Q: The target is H/ACA ribonucleoprotein complex subunit 2 from Stramenopiles.

Target sequence: MSDTESSKKHSSSSSYEERVKHVSVIAKPLASKKQTKRAYKVVKKATKVKSIKRGVKEVVKGIRKGEKGVCIIAGDISPVDVISHIPVLCEENDIPYIFTPSKVDLGASALSKRPTSCILITPNKAGFNVQDAYDELLEDVKQVQPTY

Starting minibinder: NEEEGLSPEERRALRRRRYYRRVPRMILDVIQSGNLTPEKERDIRQILEFGKGDPDFREAMRRVFQ

Backbone model:
Amino acid sequence: MSDTESSKKHSSSSSYEERVKHVSVIAKPLASKKQTKRAYKVVKKATKVKSIKRGVKEVVKGIRKGEKGVCIIAGDISPVDVISHIPVLCEENDIPYIFTPSKVDLGASALSKRPTSCILITPNKAGFNVQDAYDELLEDVKQVQPTY
Amino acid sequence: NEEEGLSPEERRALRRRRYYRRVPRMILDVIQSGNLTPEKERDIRQILEFGKGDPDFREAMRRVFQ
């Protein structure tokens, strides 16, 4: 009946702190522990309704075609030039973005066993039924973006 | 409002320039933290290579590191 729930709850705070040590120089803004958990929850929900772009090529294509949403970038990608153009592209196209600490965890949130470099959540697709959770994430991201 | 009245191309250029102004500070923050590992040194080298052809990036670097 059993202990399955407690096993799945063992993503501990020490796990977040350890992952943060390996983020790149440009992994800013970096999501807090709470914001990271929310981002992964939204990614998982959006994945189930096929409302994400996954990986550098799909994310770049989506943004250049004018798709909007929120971009989640793994902060521990090496070499950094794999994703270094993504923040620039997001800024140029008014796409809110935030880094989370782990490509492995980001991949897992998108229901993949492979690491994932970045994800664009695209809430405009038909059947998007997680708007409240998406809106909370969007507010988190906007709060950590610099203003000029 | 710096974006008011700008064309789409001008707005995009302004936002690119604003981002490039933040990156040298990110580099300086790592250097000043005392946590400049070989991994982060490699990151910095790649960032410098990525931005070296951009006049806004070069100017931002001069302002932060002069």

A: The structures and outcomes that follow come from a structural model, so they are plausible predictions that no measurement has verified.

Q: The first trial makes three mutations in the binder: M26R, E41K and I47V. M26 rests against target I26 and K28, I47 meets target V25 and I26, and E41 has no lasting partner on the target. What happens?

A: The design ranks better and becomes the parent sequence, carrying all three. R26 keeps only target K28, V47 keeps only target I26, and K41 stays out of contact. Elsewhere, binder I27 reaches target V25 and binder E39 reaches target H22, while binder D29 loses its salt bridge to target K28. The helices may settle more comfortably, but no single mutation can take the credit.

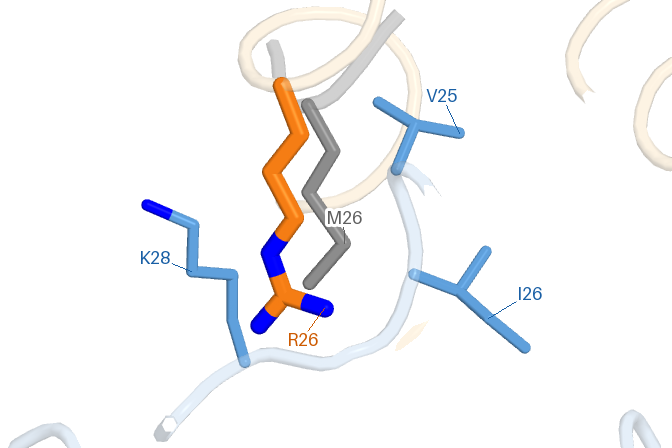
M26R beside target V25, I26 and K28, with the old side chain in gray, the new one in orange and the target's residues in blue. The close-ups each come from a single predicted structure, whose polar contacts are dashed; some don't hold up in repeat predictions, and the text doesn't count them.

Q: What about F50A, in the binder's second helix, where the phenyl ring lies against target S84?

A: It scores above the parent sequence and is carried forward. Alanine only grazes target D81 and S84, but binder Y20 now meets target V88, and binder V47 meets target V80. Removing a bulky ring from this polar spot probably lets other nonpolar groups close in.

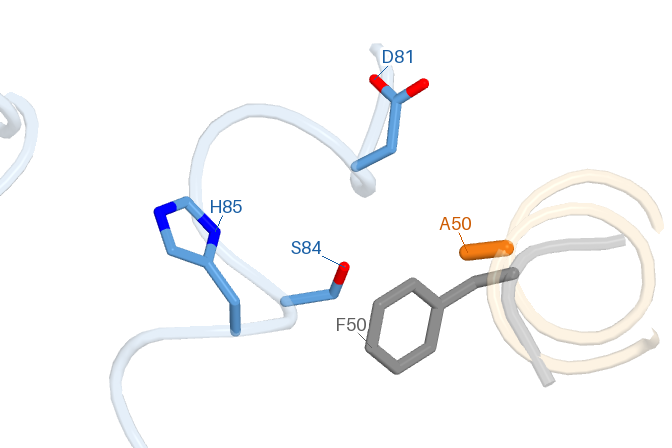
F50A with target D81, S84 and H85.

Q: Next come R12L, R15L and R18A, in the first helix. R12 touches target E92 and R18 touches target Y148. R15 forms a salt bridge with target D94 and a hydrogen bond to the backbone of target E91. How does that go?

A: It ranks far worse, so the parent sequence stays. The binder sits differently, with L12 brushing target R64, L15 against target V88, and A18 out of contact. Binder R16 also loses its salt bridge to target E92. Stripping positive charge from a helix that faces acidic residues is a likely cause, though the mutations cannot be judged separately.

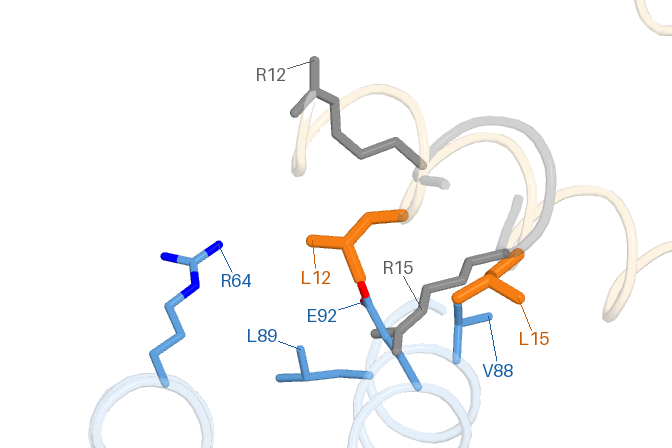
R15L and R12L, with the old binder laid onto the new pose, near target R64, V88, L89 and E92.

Q: Binder V47 sits against target I26 and V80. What does V47Y do?

A: The design scores below the parent sequence. Tyrosine keeps target I26 and reaches S84 but gives up V80. Binder I27, E39 and D43 lose contacts with target V25, H22 and S24, respectively. The ring is probably too large for this nonpolar patch and disturbs its neighbors.

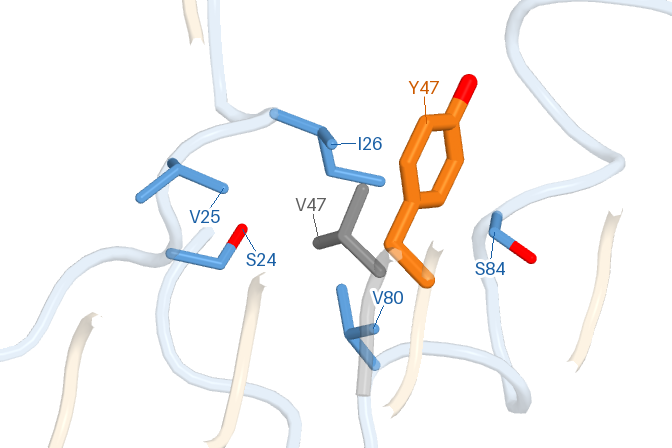
V47Y among target S24, V25, I26, V80 and S84.

Q: And A50K, where the binder's alanine just brushes target D81 and S84?

A: That ranks far worse. Lysine hardly touches the same pair and forms no salt bridge with D81. Meanwhile, binder D43 loses its hydrogen bonds and binder E39 leaves target H22. Since alanine outranks both phenylalanine and lysine, this position seems to need a small side chain.

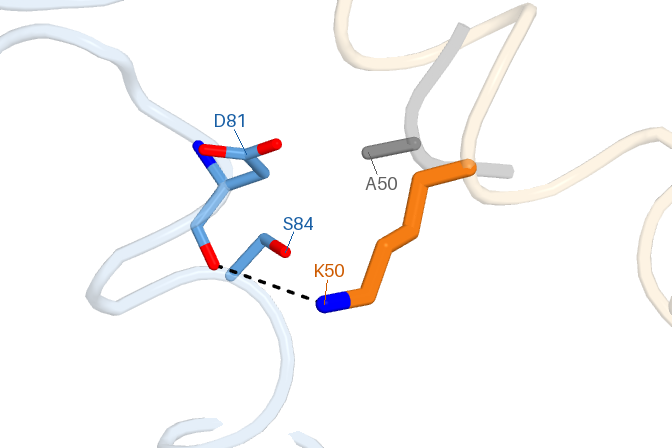
A50K next to target D81 and S84.

Q: Binder D43 hydrogen-bonds to target S24 and to the backbone of target V25. How does D43A fare?

A: It scores far below the parent sequence. Alanine only skims target V80, and binder I27 and E39 lose their contacts with target V25 and H22. Aspartate can accept hydrogen bonds from both a hydroxyl and a backbone amide, so it probably anchors the second helix to this target loop in a way a methyl group cannot.

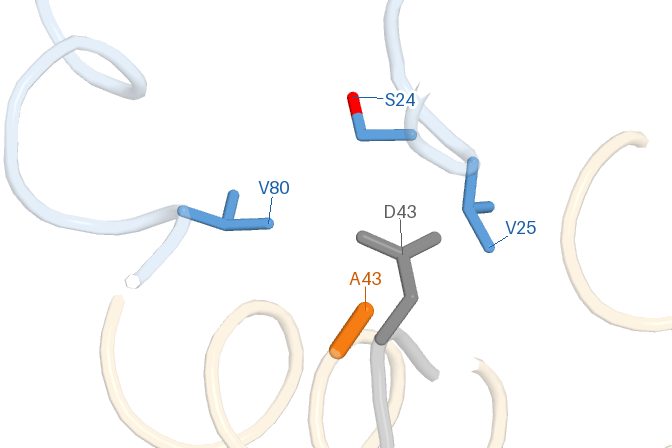
D43A with target S24, V25 and V80.

Q: In the binder's first helix, R11 makes a salt bridge with target D94. What comes of R11H?

A: The ranking is about the same, and the parent sequence keeps R11. Histidine hydrogen-bonds to target D94, while binder R15 gains a salt bridge with target E91 and loses some contact with D94. One polar interaction apparently stands in for another.

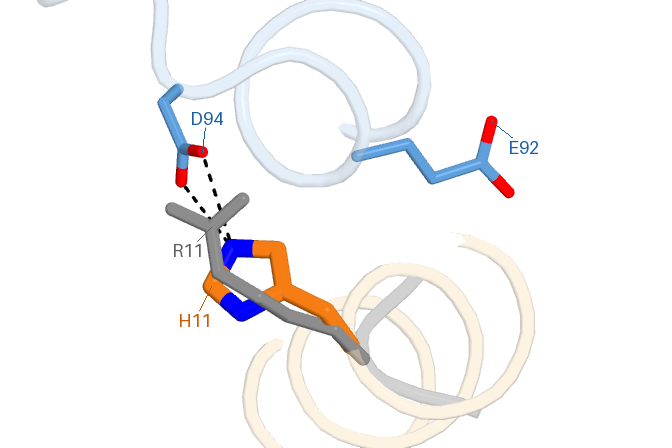
R11H near target E92 and D94.

Q: R26D reverses the charge of a binder residue that lies along target K28. What is the result?

A: It ranks worse, even though D26 forms a salt bridge with target K28. The contacts do not explain this. Aspartate's poor fit in helices or the cost of shedding water might contribute, but opposite charges alone do not ensure a better design.

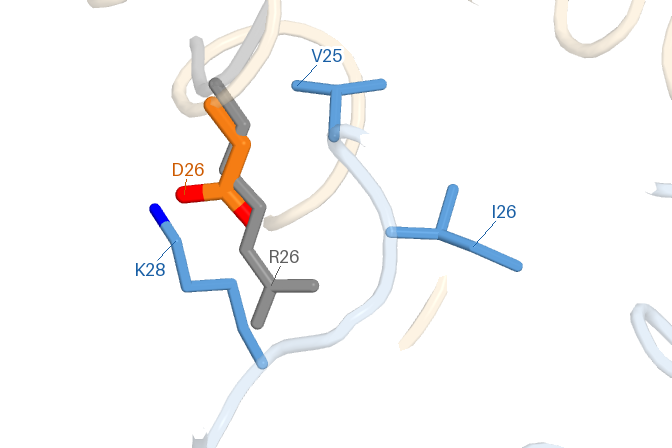
R26D beside target V25, I26 and K28.

Q: Binder Y20, in the first helix, leans on target V88. What follows from Y20D?

A: The design scores far below the parent sequence. D20 has no stable contact with the target, and the second helix changes too: binder V47 leaves target I26, and binder D43 loses its bond to target S24. A short, charged side chain probably cannot cover the nonpolar valine as the ring does.

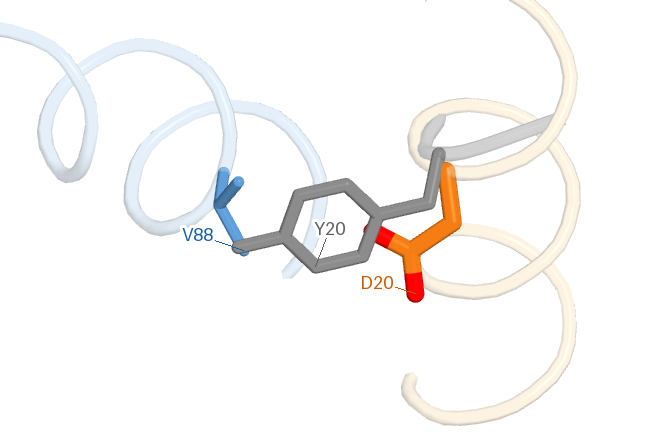
Y20D and target V88.

Q: What about E39T, where the binder's glutamate touches target H22 and hydrogen-bonds to it?

A: This one ranks worse. Threonine loses the contact, and nothing else changes at the interface. It can form hydrogen bonds but is probably too short to reach the histidine.

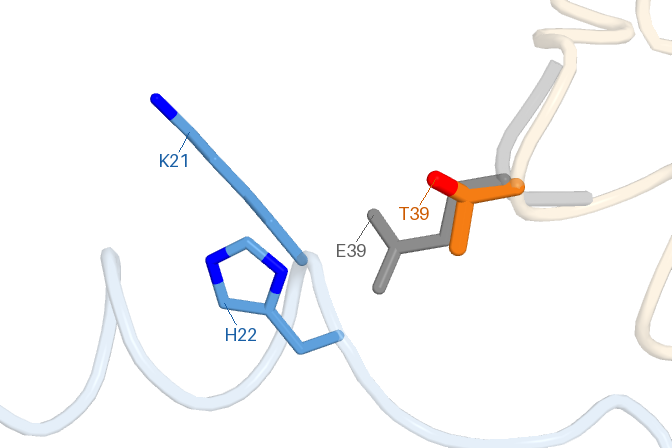
E39T near target K21 and H22.

Q: Another trial combines E3S, E39M and D43S. E3, in a binder loop, touches target Y148. E39 bonds to target H22, and D43 to target S24 and the V25 backbone. Where does it land?

A: It lands far below the parent sequence. S3 loses its contact, and M39 touches target H22 without a hydrogen bond. S43 keeps the bond to the target V25 backbone but not the one to S24. The thinner hydrogen-bond network is a plausible cause and fits the single mutations at 39 and 43, though each mutation's share is unknown.

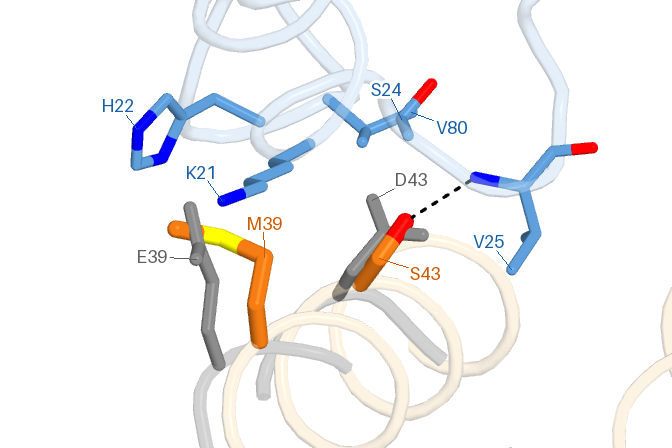
D43S and E39M with target K21, H22, S24, V25 and V80.

Q: Binder R22 forms a salt bridge with target E91 and rests against target P146. How does R22D compare?

A: It ranks far worse. D22 finds no lasting partner, and binder Y19 also loses touch with target E91. The mutation removes a salt bridge and puts a negative charge near a glutamate, both of which likely weaken predicted binding.

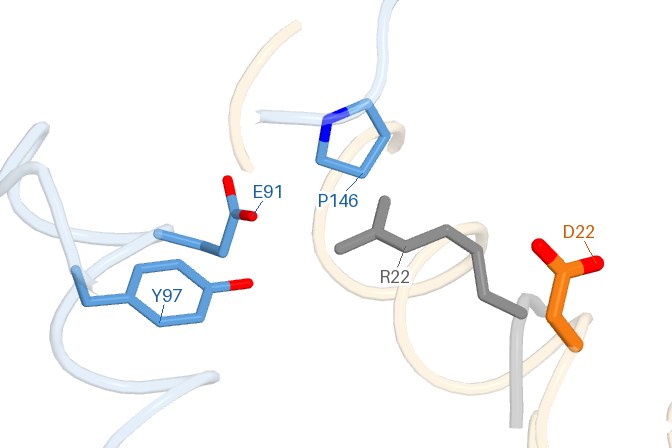
R22D with target E91, Y97 and P146.

Q: Binder G51, at the end of the second helix, makes no regular contact with the target. What does G51Y bring?

A: The design scores above the parent sequence, and Y51 is carried forward. Tyrosine lies against target S84 and hydrogen-bonds to its backbone, with no other contact lost. Unlike positions 47 and 50, this one seems to have room for a ring, which adds both surface contact and a polar bond.

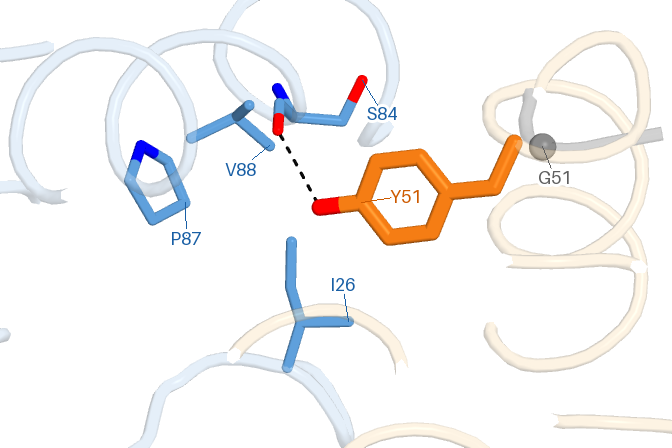
G51Y among target I26, S84, P87 and V88.

Q: Then there are R12A, R16I and R25L. Binder R12 touches target E92, R16 touches target V88 and forms a salt bridge with E92, and binder R25 has no regular target partner. What is the outcome?

A: It scores about level with the parent sequence, which stays. A12 still meets target E92, I16 meets V88 and E92, and L25 remains out of contact. Binder R15 gains hydrogen bonds to the backbone of target E91 and E92, perhaps offsetting the lost salt bridge. So not every arginine on this helix appears necessary.

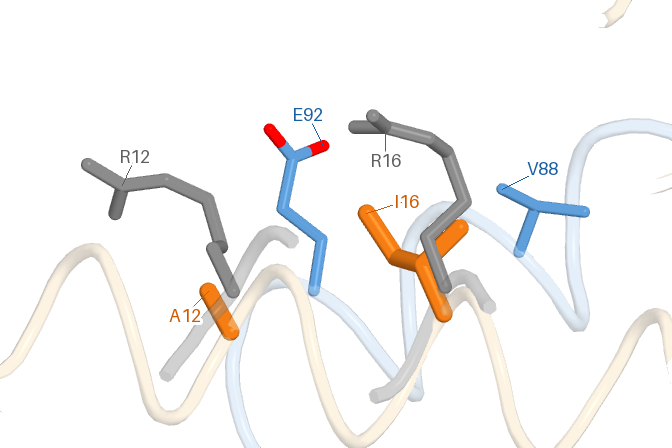
R16I and R12A against target V88 and E92.

Q: How about R22S, E39S and Q46I together? Binder R22 pairs with target E91 and touches P146 and Y148, and binder E39 bonds to target H22. Binder Q46 touches target P79 and hydrogen-bonds to the V80 backbone.

A: The combination ranks worse. S22 keeps only target Y148, and S39 loses contact. I46 touches target P79, V80 and D81, but its side chain cannot hydrogen-bond. Binder D43 loses its hydrogen bonds as well. Added nonpolar contact seems not to repay these polar losses, though no one mutation can be blamed.

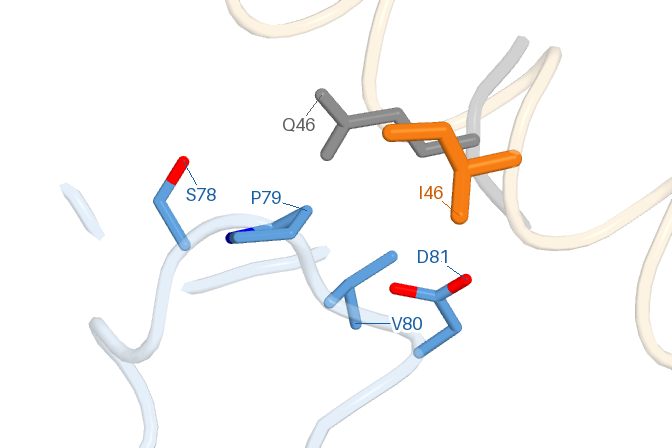
Q46I with target S78, P79, V80 and D81.

Q: Binder V30, in the first helix, sits against target V25. What does V30D do?

A: The ranking is essentially unchanged, and the parent sequence keeps V30. Aspartate only grazes target V25, while binder V47 picks up contact with it. Position 30 probably lies at the rim, where a charge can stay in water.

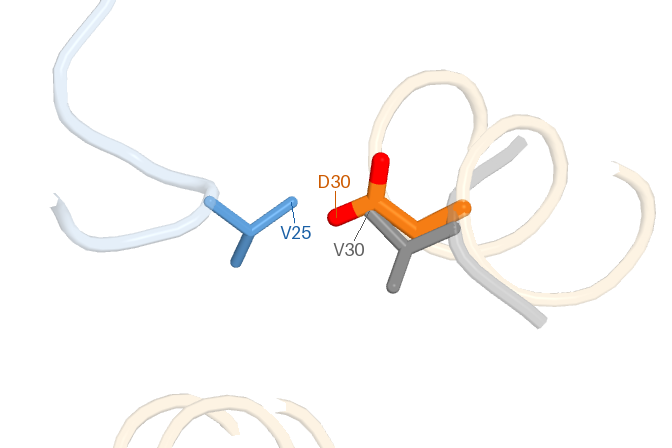
V30D and target V25.

Q: Now take R26D, Q46E and E49R. Binder R26 lies along target K28, Q46 touches target P79 and bonds to the V80 backbone, and E49 has no stable target contact. How does it rank?

A: It ranks about even with the parent sequence and is not carried forward. D26 brushes target V25 and K28, E46 touches target P79 and V80 without the hydrogen bond, and R49 stays out of contact. Binder R22 gains a hydrogen bond to target Y97. R26D alone ranks worse on the earlier parent sequence, so something may compensate here, but the contacts do not settle what.

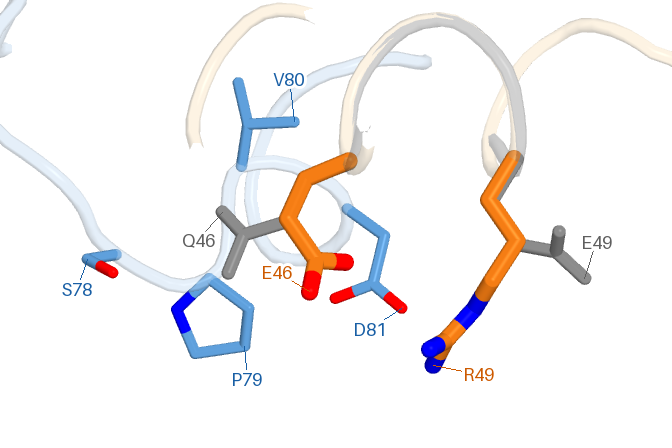
Q46E and E49R near target S78, P79, V80 and D81.

Q: Which design is the best overall?

A: It is the one carrying M26R, E41K, I47V, F50A and G51Y. It ranks far better than the starting design, and its interface is predicted with confidence.

Final sequence: NEEEGLSPEERRALRRRRYYRRVPRRILDVIQSGNLTPEKKRDIRQVLEAYKGDPDFREAMRRVFQ

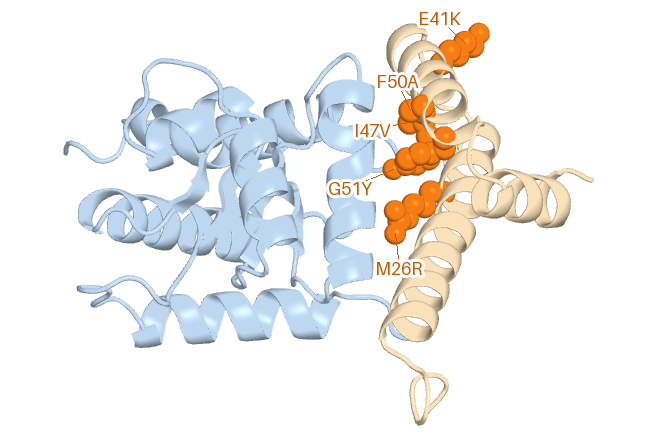
The whole final complex, with the target in pale blue, the binder in pale orange and the side chains that differ from the start as orange spheres.

Q: What does this target want from a binder?

A: On the binder's first helix, the predictions favor positive charge facing target E91 and D94, most clearly at R22 and probably at R15. They also favor aromatic cover for target V88, which binder Y19 and Y20 provide. Binder positions 11, 12, 16 and 30 look more tolerant.

On the second helix, they favor hydrogen-bond acceptors of the right reach: binder D43 for target S24 and the V25 backbone, and binder E39 for target H22. Size matters too, with a compact nonpolar residue at 47 against target I26 and V80, a small one at 50, and a tyrosine at 51 reaching target S84.

The predictions argue against bulk at binder positions 47 and 50, aspartate at 20 or 22, trimming the side chains at 39 and 43, and replacing R12, R15 and R18 together. Even a new salt bridge, like that from binder D26 to target K28, need not improve the design.